Client: My target, micrococcal nuclease from Seleniivibrio (possibly just one domain), presents a phenylalanine on a strand, right beside a loop tyrosine. I have a minibinder of 63 residues for that site.

Target sequence: MLFFCVPVFAATYGDADCSLVEVIDGDTIRCDIKGYPDIIGKGISVRFRDINTPEIKGEQRPLGLISKKKLEALLAGAETVTLKDISRDKYFRIDADIYHNGRKINTNELLQP

Starting binder sequence: GLSPADRNKLDLPAIEEALDNIDDAPSDEDRRETRKAIRAALRYGERNLPARGRQIRRLMARQ

Computed backbone of the complex, before any changes:
């Protein structure tokens, strides 16, 4: 019996490409997820897994705008990005590792002022 | 019909967790977006996966 040692933590929805619509803030983009039905895949906010950048409103707005501009620069000219290991978090937001041109976007740079 | 992968995109455990946490969302905008996403899943489920749609509606009715 081998079932007692096989953890199943988070279901993933696999991978998908998306057509980039806009950068919302330093850790979130909006895109049209290819292969998803429009009602659940068009104009959808996708969050970068494992990062929280400062909010673009309230007290942290100056730092949030810096993070947003960094992400906009990293994605400058991108028409599509690849979402890997798509999942949902506790607020039903879509999380993914995000790749552009076969390279994972480096989220450490998004936290620097 | 919908593939098994498409049905997994209507993640009932995630919907239930989000409904349980909705009043503690970080902002009013986040709460609004969460409700919008869950209602989209509900509409998709009712039209394409009726058993899943009924389960989502039952979760939402548990105010």
């Amino acid at each position: 019996m081998l079932f007692f040692c096989v953890p199943v933590f988070a279901a993933t929805y696999g991978d998908a490409d998306c057509s980039l619509v806009e950068v919302i803030d330093g850790d979130t983009i909006r895109c049209d997820i290819k292969g998803y039905p429009d009602i659940i895949g068009k104009g959808i906010s996708v969050r970068f897994r494992d990062i929280n950048t400062p909010e673009i409103k309230g007290e942290q707005r100056p730092l949030g705008l810096i993070s947003k501009k960094k992400l906009e620069a990293l994605l400058a000219g991108a028409e599509t990005v690849t979402l890997k290991d798509i999942s949902r978090d506790k607020y039903f937001r879509i999380d993914a590792d995000i790749y552009h041109n076969g390279r994972k976007i480096n989220t450490n740079e998004l936290l620097q002022p | 019909g919908l593939s098994p992968a498409d049905r997994n995109k209507l993640d009932l455990p995630a919907i239930e967790e989000a409904l349980d946490n909705i009043d503690d969302a970080p902002s009013d905008e986040d709460r609004r977006e969460t409700r919008k996403a869950i209602r989209a899943a509900l509409r998709y489920g009712e039209r394409n996966l009726p058993a899943r749609g009924r389960q989502i509606r039952r979760l939402m009715a548990r105010q």

Consultant: Those are the target's Phe92 and Tyr91, which face the binder's second and third helices, while the first helix lies by target Tyr13. All structures and outcomes here are computed, with no experiment to confirm them. Each trial is compared with the parent sequence, the best design so far.

Client: Does Asn21Met in the binder sacrifice binding strength?

Consultant: Yes, predicted strength falls, so the parent sequence stays. Asparagine and methionine both rest against target Tyr91, so the contacts leave the loss unexplained. A shorter, polar side chain may suit this spot better.

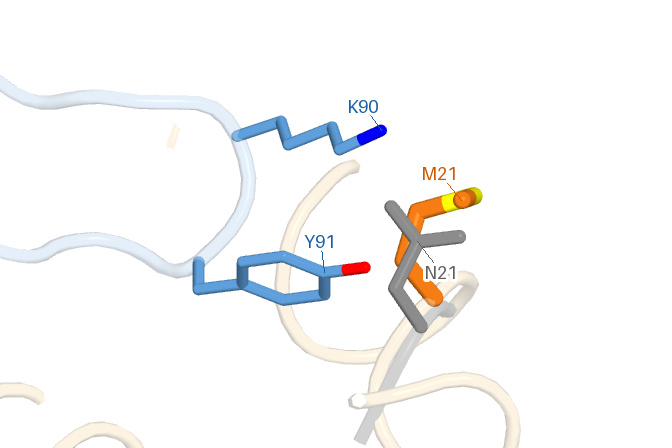
Asn21Met beside target Lys90 and Tyr91, with the old side chain gray, the new one orange and target residues blue. The close-ups each come from a single predicted structure, whose polar contacts are dashed; a bond that most other predictions lack is treated as absent in the text.

Client: Do Asp11Asn and Asn21Gln together hurt binding?

Consultant: Yes, they are predicted to hurt it badly. Binder Asp11 hydrogen bonds to target Tyr13, whereas neutral Asn11 only grazes it, and Gln21 largely loses touch with target Tyr91. A new salt bridge from binder Asp30 to target Arg93 apparently cannot compensate. Either mutation could be responsible, and neither is kept.

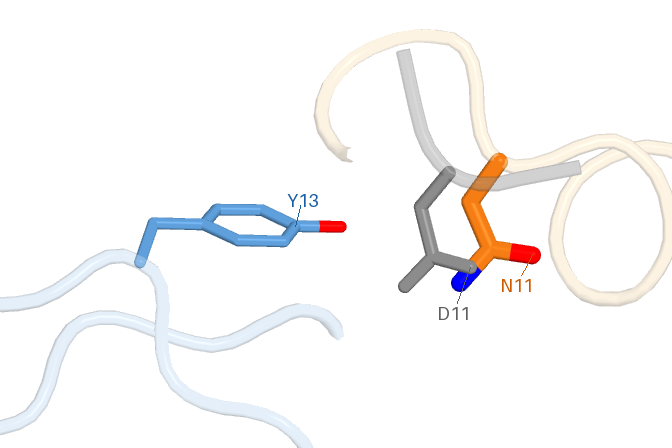
Asp11Asn near target Tyr13.

Client: Claim: the variant with Ala18Met, Ser27Ala and Asp30Lys binds better than the parent sequence. Agree or disagree?

Consultant: Disagree; it is modelled as far worse, with no reliable placement on the target. Binder Ala18 nestles against target Tyr91 and Phe92, where methionine may not fit. Lys30 would also bring positive charge near target Arg93, while Ser27 has no lasting contact to lose.

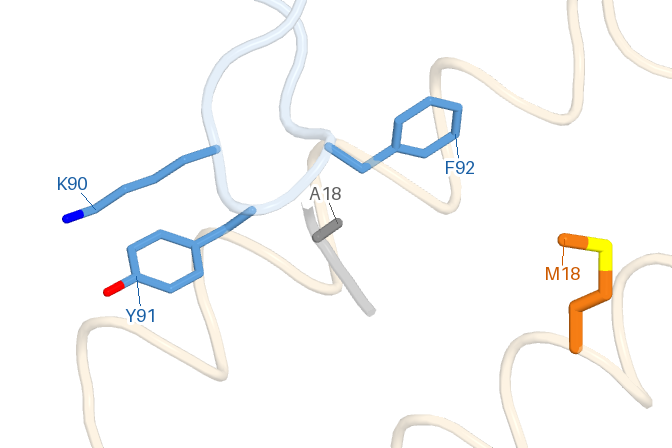
Ala18Met, laid onto the earlier design's pose, with target Lys90, Tyr91 and Phe92.

Client: Say we put Glu17Gln into the binder. Gain, loss, or no real change?

Consultant: No real change is predicted, so Glu17 stays. Both side chains lie against target Lys90, which suggests that this contact depends little on the negative charge.

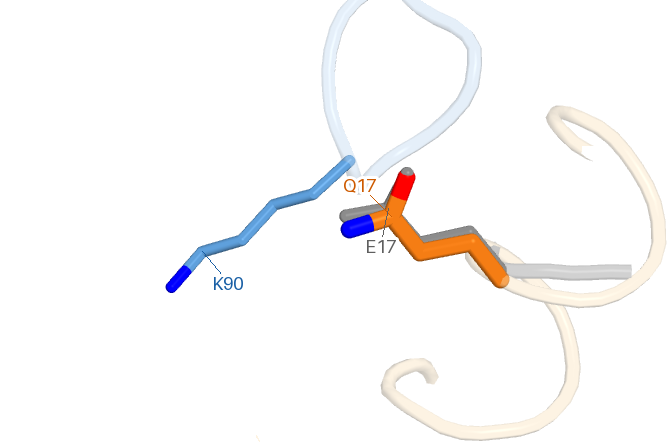
Glu17Gln next to target Lys90.

Client: Briefly, what is the expected effect of Asp6Ala, Asn8Trp and Thr34Val?

Consultant: They are expected to diminish binding greatly. In the first helix, Ala6 only brushes the target, but Trp8 extends beyond target Tyr13 to Tyr36, Ile44 and Ile94. In the third, valine lacks the hydroxyl with which Thr34 bonds to the backbone of target Tyr91, and binder Arg43 and Tyr44 lose contacts. The missing bond or the tryptophan's bulk could explain the result.

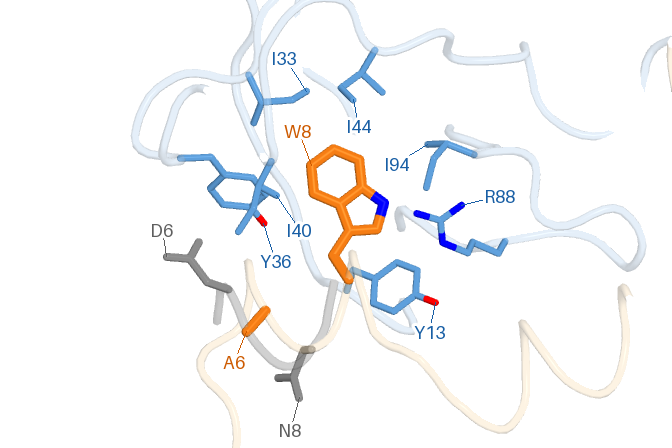
Asn8Trp and Asp6Ala, with the old binder laid onto the new pose, near target Tyr13, Tyr36, Ile40, Ile44, Arg88 and Ile94.

Client: Should I expect Glu17Leu with Ala18Met to leave binding intact, or change it?

Consultant: Expect a large change for the worse, with no dependable pose. Methionine again replaces the alanine against target Tyr91 and Phe92, which strengthens the suspicion of crowding, although leucine beside target Lys90 may contribute.

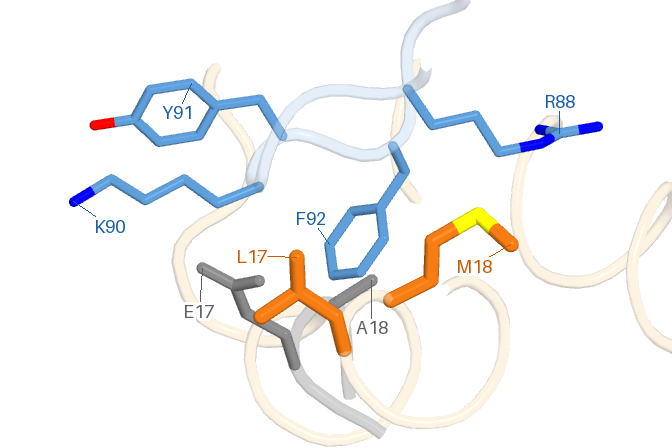
Ala18Met and Glu17Leu by target Arg88, Lys90, Tyr91 and Phe92.

Client: Do Glu17Arg and Ala37Leu sacrifice binding strength?

Consultant: No, predicted strength improves, and this becomes the parent sequence. Binder Arg17 keeps the contact with target Lys90 and adds a hydrogen bond to the backbone of Arg88. In the third helix, Ala37 touches only target Phe92, while Leu37 also reaches Ile44 and Arg93. Leucine plausibly fills spare room beside the ring, but the pair shares the credit.

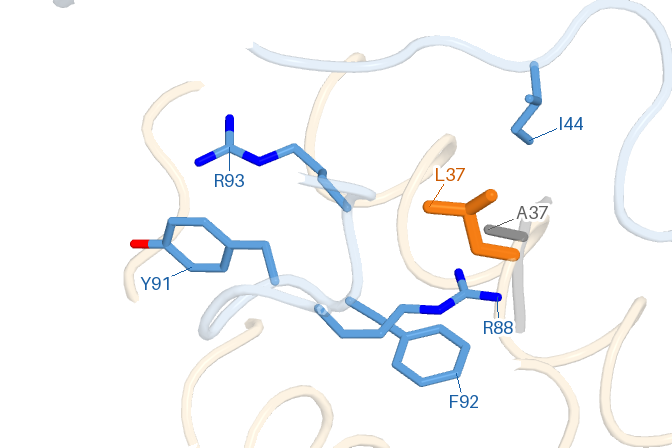
Ala37Leu among target Ile44, Phe92 and Arg93.

Client: Do Arg7Tyr and Ile15Val hurt binding?

Consultant: No, predicted binding is essentially unchanged, and neither is adopted. Val15 still meets target Phe92, so a smaller branched side chain seems adequate. Tyr7 gives up the arginine's contact with target Tyr13, and binder Asn8, Lys9 and Arg17 each lose a contact, at little apparent cost.

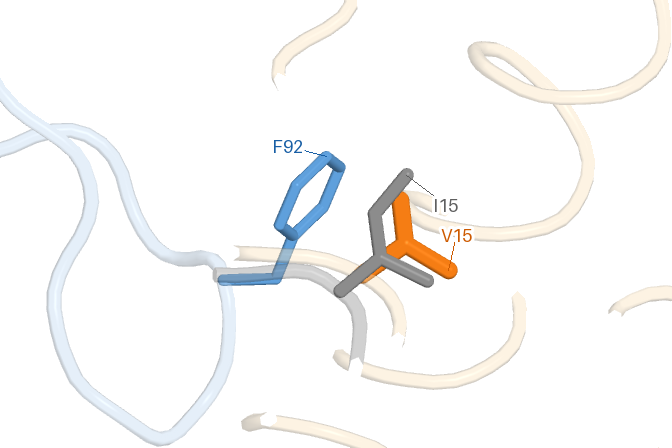
Ile15Val against target Phe92.

Client: Claim: Ala14Lys makes a better binder than the parent sequence. Agree or disagree?

Consultant: Disagree; the prediction is about equal, so alanine stays. Binder Lys14 keeps the contact with target Phe92 and adds hydrogen bonds to Ser87 and the Arg88 backbone. Perhaps the cost of desolvating and immobilizing a lysine cancels their benefit.

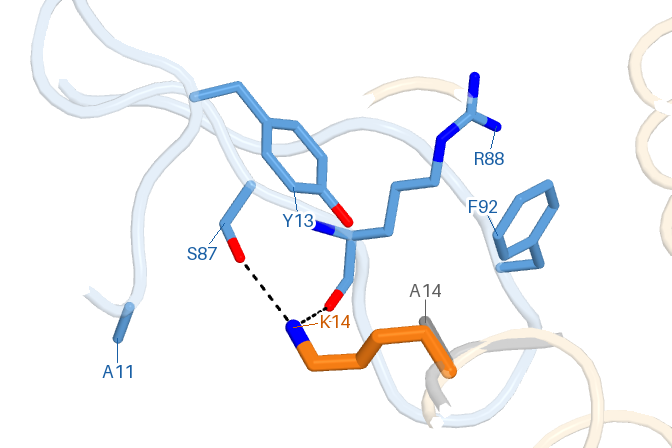
Ala14Lys near target Ser87, Arg88 and Phe92.

Client: Say we introduce Pro4Val, Ala18Pro and Glu29Asn. Gain, loss, or no real change?

Consultant: A large predicted loss. Binder Pro18 still touches target Tyr91 and Phe92, but proline can distort a helix, and neighboring Ala14 and Asn21 lose contacts with those rings. Asn29 also forfeits the salt bridge to target Lys57, and Val4 loses a faint contact with Tyr13. No single cause is isolated.

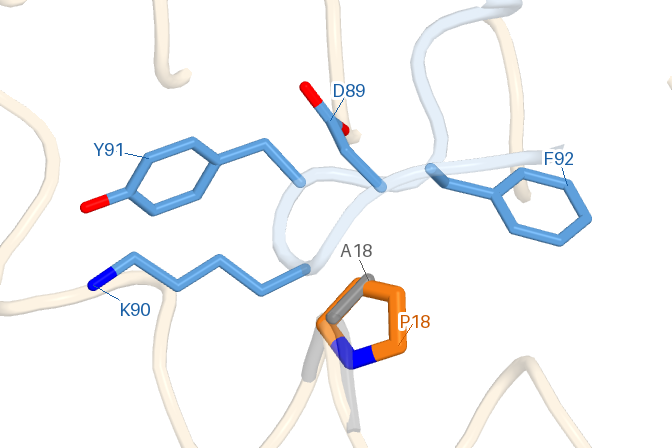
Ala18Pro beside target Lys90, Tyr91 and Phe92.

Client: For my report, what is the expected effect of Ile15Phe, Glu29Asp and Ala40Asp?

Consultant: They are expected to weaken binding sharply. All three binder positions keep their partners: Phe15 meets target Phe92, Asp29 bridges to Lys57, and Asp40 touches Ile39, though contacts shift elsewhere. I suspect the charge placed against a hydrophobic isoleucine, or the extra bulk at position 15.

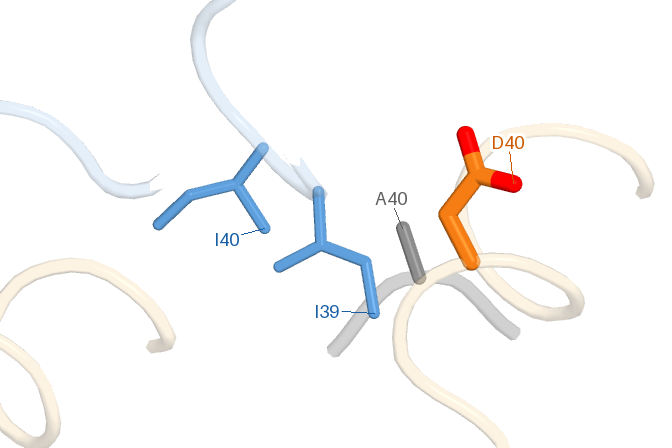
Ala40Asp near target Ile39 and Ile40.

Client: Should I expect Asn8Leu to leave binding intact, or change it?

Consultant: Expect a change for the better, and Leu8 joins the parent sequence. The asparagine's side chain hydrogen bonds to target Tyr36 and Arg88. Leucine trades those bonds for nonpolar contact with both and with Ile94, keeping the Tyr13 contact and the backbone bond to Arg88. Filling this largely hydrophobic recess seems to outweigh several lost contacts along the binder's third helix.

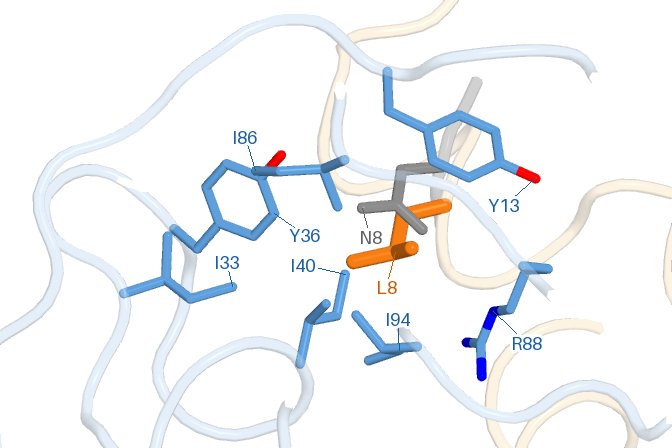
Asn8Leu among target Tyr13, Tyr36, Arg88 and Ile94.

Client: Do Ala18Tyr and Glu29Gln sacrifice binding strength?

Consultant: Yes, a great deal in the prediction, which finds no trustworthy pose. Binder Glu29 only skims target Lys57 in this parent sequence, so the likelier cause is a large ring replacing the alanine against target Tyr91 and Phe92.

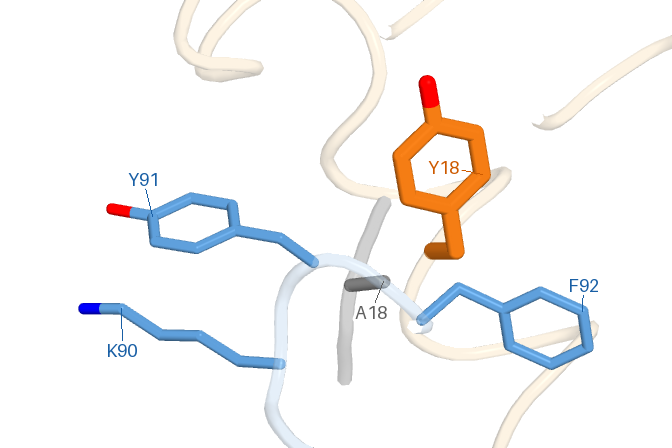
Ala18Tyr by target Lys90, Tyr91 and Phe92.

Client: Does Leu49Phe hurt binding?

Consultant: Yes, it is predicted to hurt, so leucine stays. Neither side chain at this binder loop position has a stable target contact. Distant contacts rearrange, with binder Leu8 and Ala14 losing touch with target Arg88, so any effect is probably indirect.

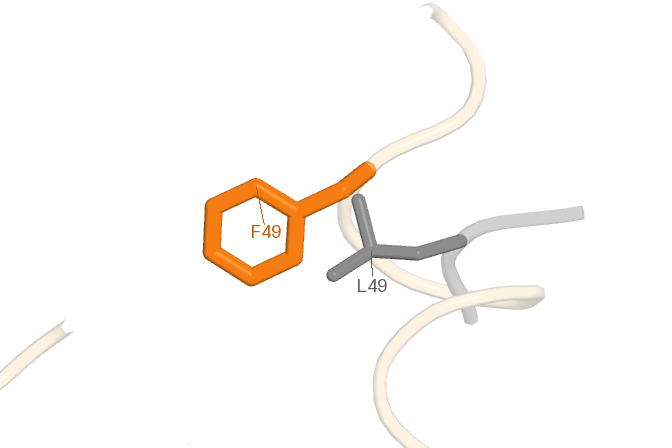
Leu49Phe, with no target residue close enough to be drawn.

Client: Claim: the variant with Leu8Ser, Lys9Glu and Pro13Arg beats the parent sequence. Agree or disagree?

Consultant: Agree, it is predicted to bind better, and all three are carried forward. Binder Ser8 gives up leucine's wider nonpolar contacts, but keeps target Tyr13 and the backbone bond to Arg88 while adding another hydrogen bond to that arginine. Glu9 stays against target Ile40 and forms a salt bridge with Arg88, which lysine cannot do. Binder position 13 makes no steady contact before or after. Better pairing with Arg88 is a plausible reason, though no mutation is isolated.

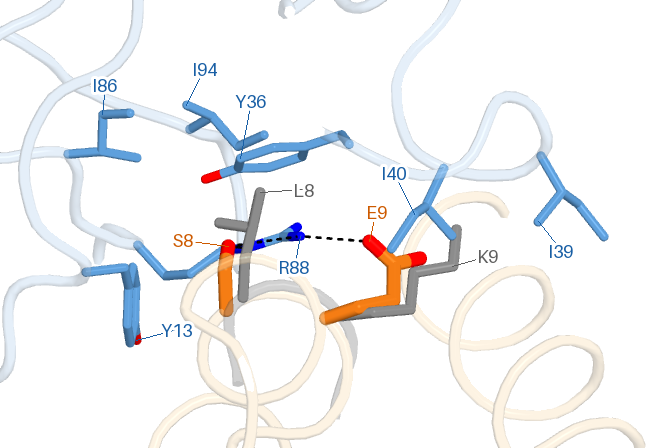
Leu8Ser and Lys9Glu near target Tyr13, Tyr36, Ile40 and Arg88.

Client: Say we add Ala5Met, Ala18Gln and Thr34Ile. Gain, loss, or no real change?

Consultant: A large predicted loss, without a credible pose. Methionine enlarges the binder's alanine against target Tyr36, glutamine enlarges the one against Tyr91 and Phe92, and isoleucine cannot make the threonine's hydrogen bond to the Tyr91 backbone. Any of these might matter.

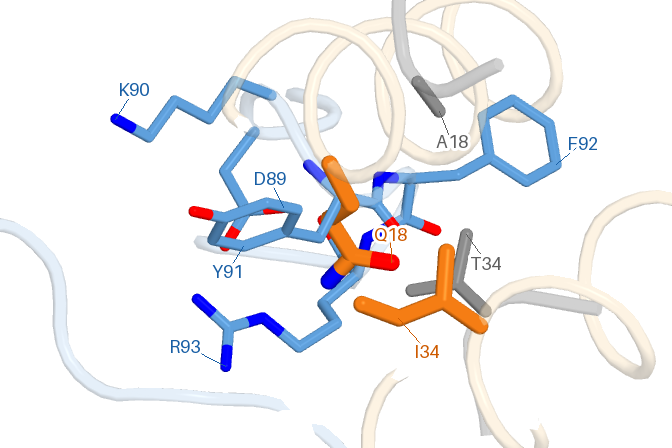
Ala18Gln and Thr34Ile, laid onto the earlier design's pose, near target Tyr91, Phe92 and Arg93.

Client: Which design is best overall?

Consultant: The one carrying Asn8Ser, Lys9Glu, Pro13Arg, Glu17Arg and Ala37Leu relative to the start. It is predicted to bind far better than the starting design, with a confidently modelled interface.

Final binder sequence: GLSPADRSELDLRAIERALDNIDDAPSDEDRRETRKLIRAALRYGERNLPARGRQIRRLMARQ

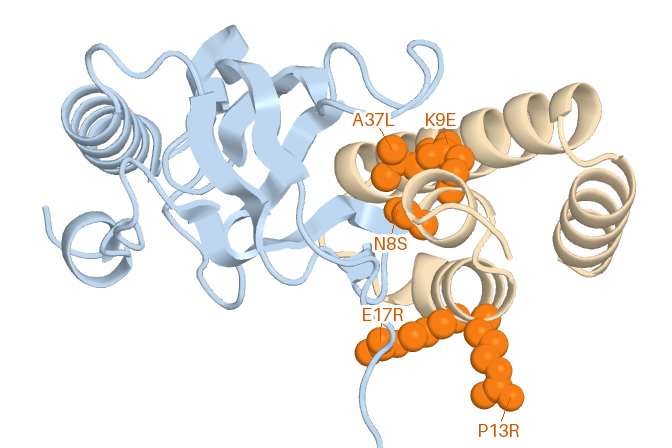
The whole final complex, with the target pale blue, the binder pale orange and the side chains that differ from the start as orange spheres.

Client: So what does this target want from a binder?

Consultant: The predictions favor a close, nonpolar fit around target Phe92, from binder Ala14, Ile15, Ala18, Leu37, Ile38 and Ala41. Around target Tyr91, they favor keeping Asn21 and the hydrogen bonds from Thr34 and the Asp24 backbone.

By target Tyr13 and Arg88, the favored arrangement is Asp11 bonding to the tyrosine and Glu9 pairing with the arginine. Position 8 can take leucine to fill the recess, or serine to hydrogen bond alongside Glu9. Positions 14 and 17 tolerate some long, polar side chains.

The predictions argue most consistently against replacing Ala18, and also disfavor losing the Thr34 hydroxyl or putting aspartate against target Ile39, although each of those changes comes with other mutations. Even on their own, methionine at position 21 and phenylalanine at position 49 lower predicted binding and are best avoided.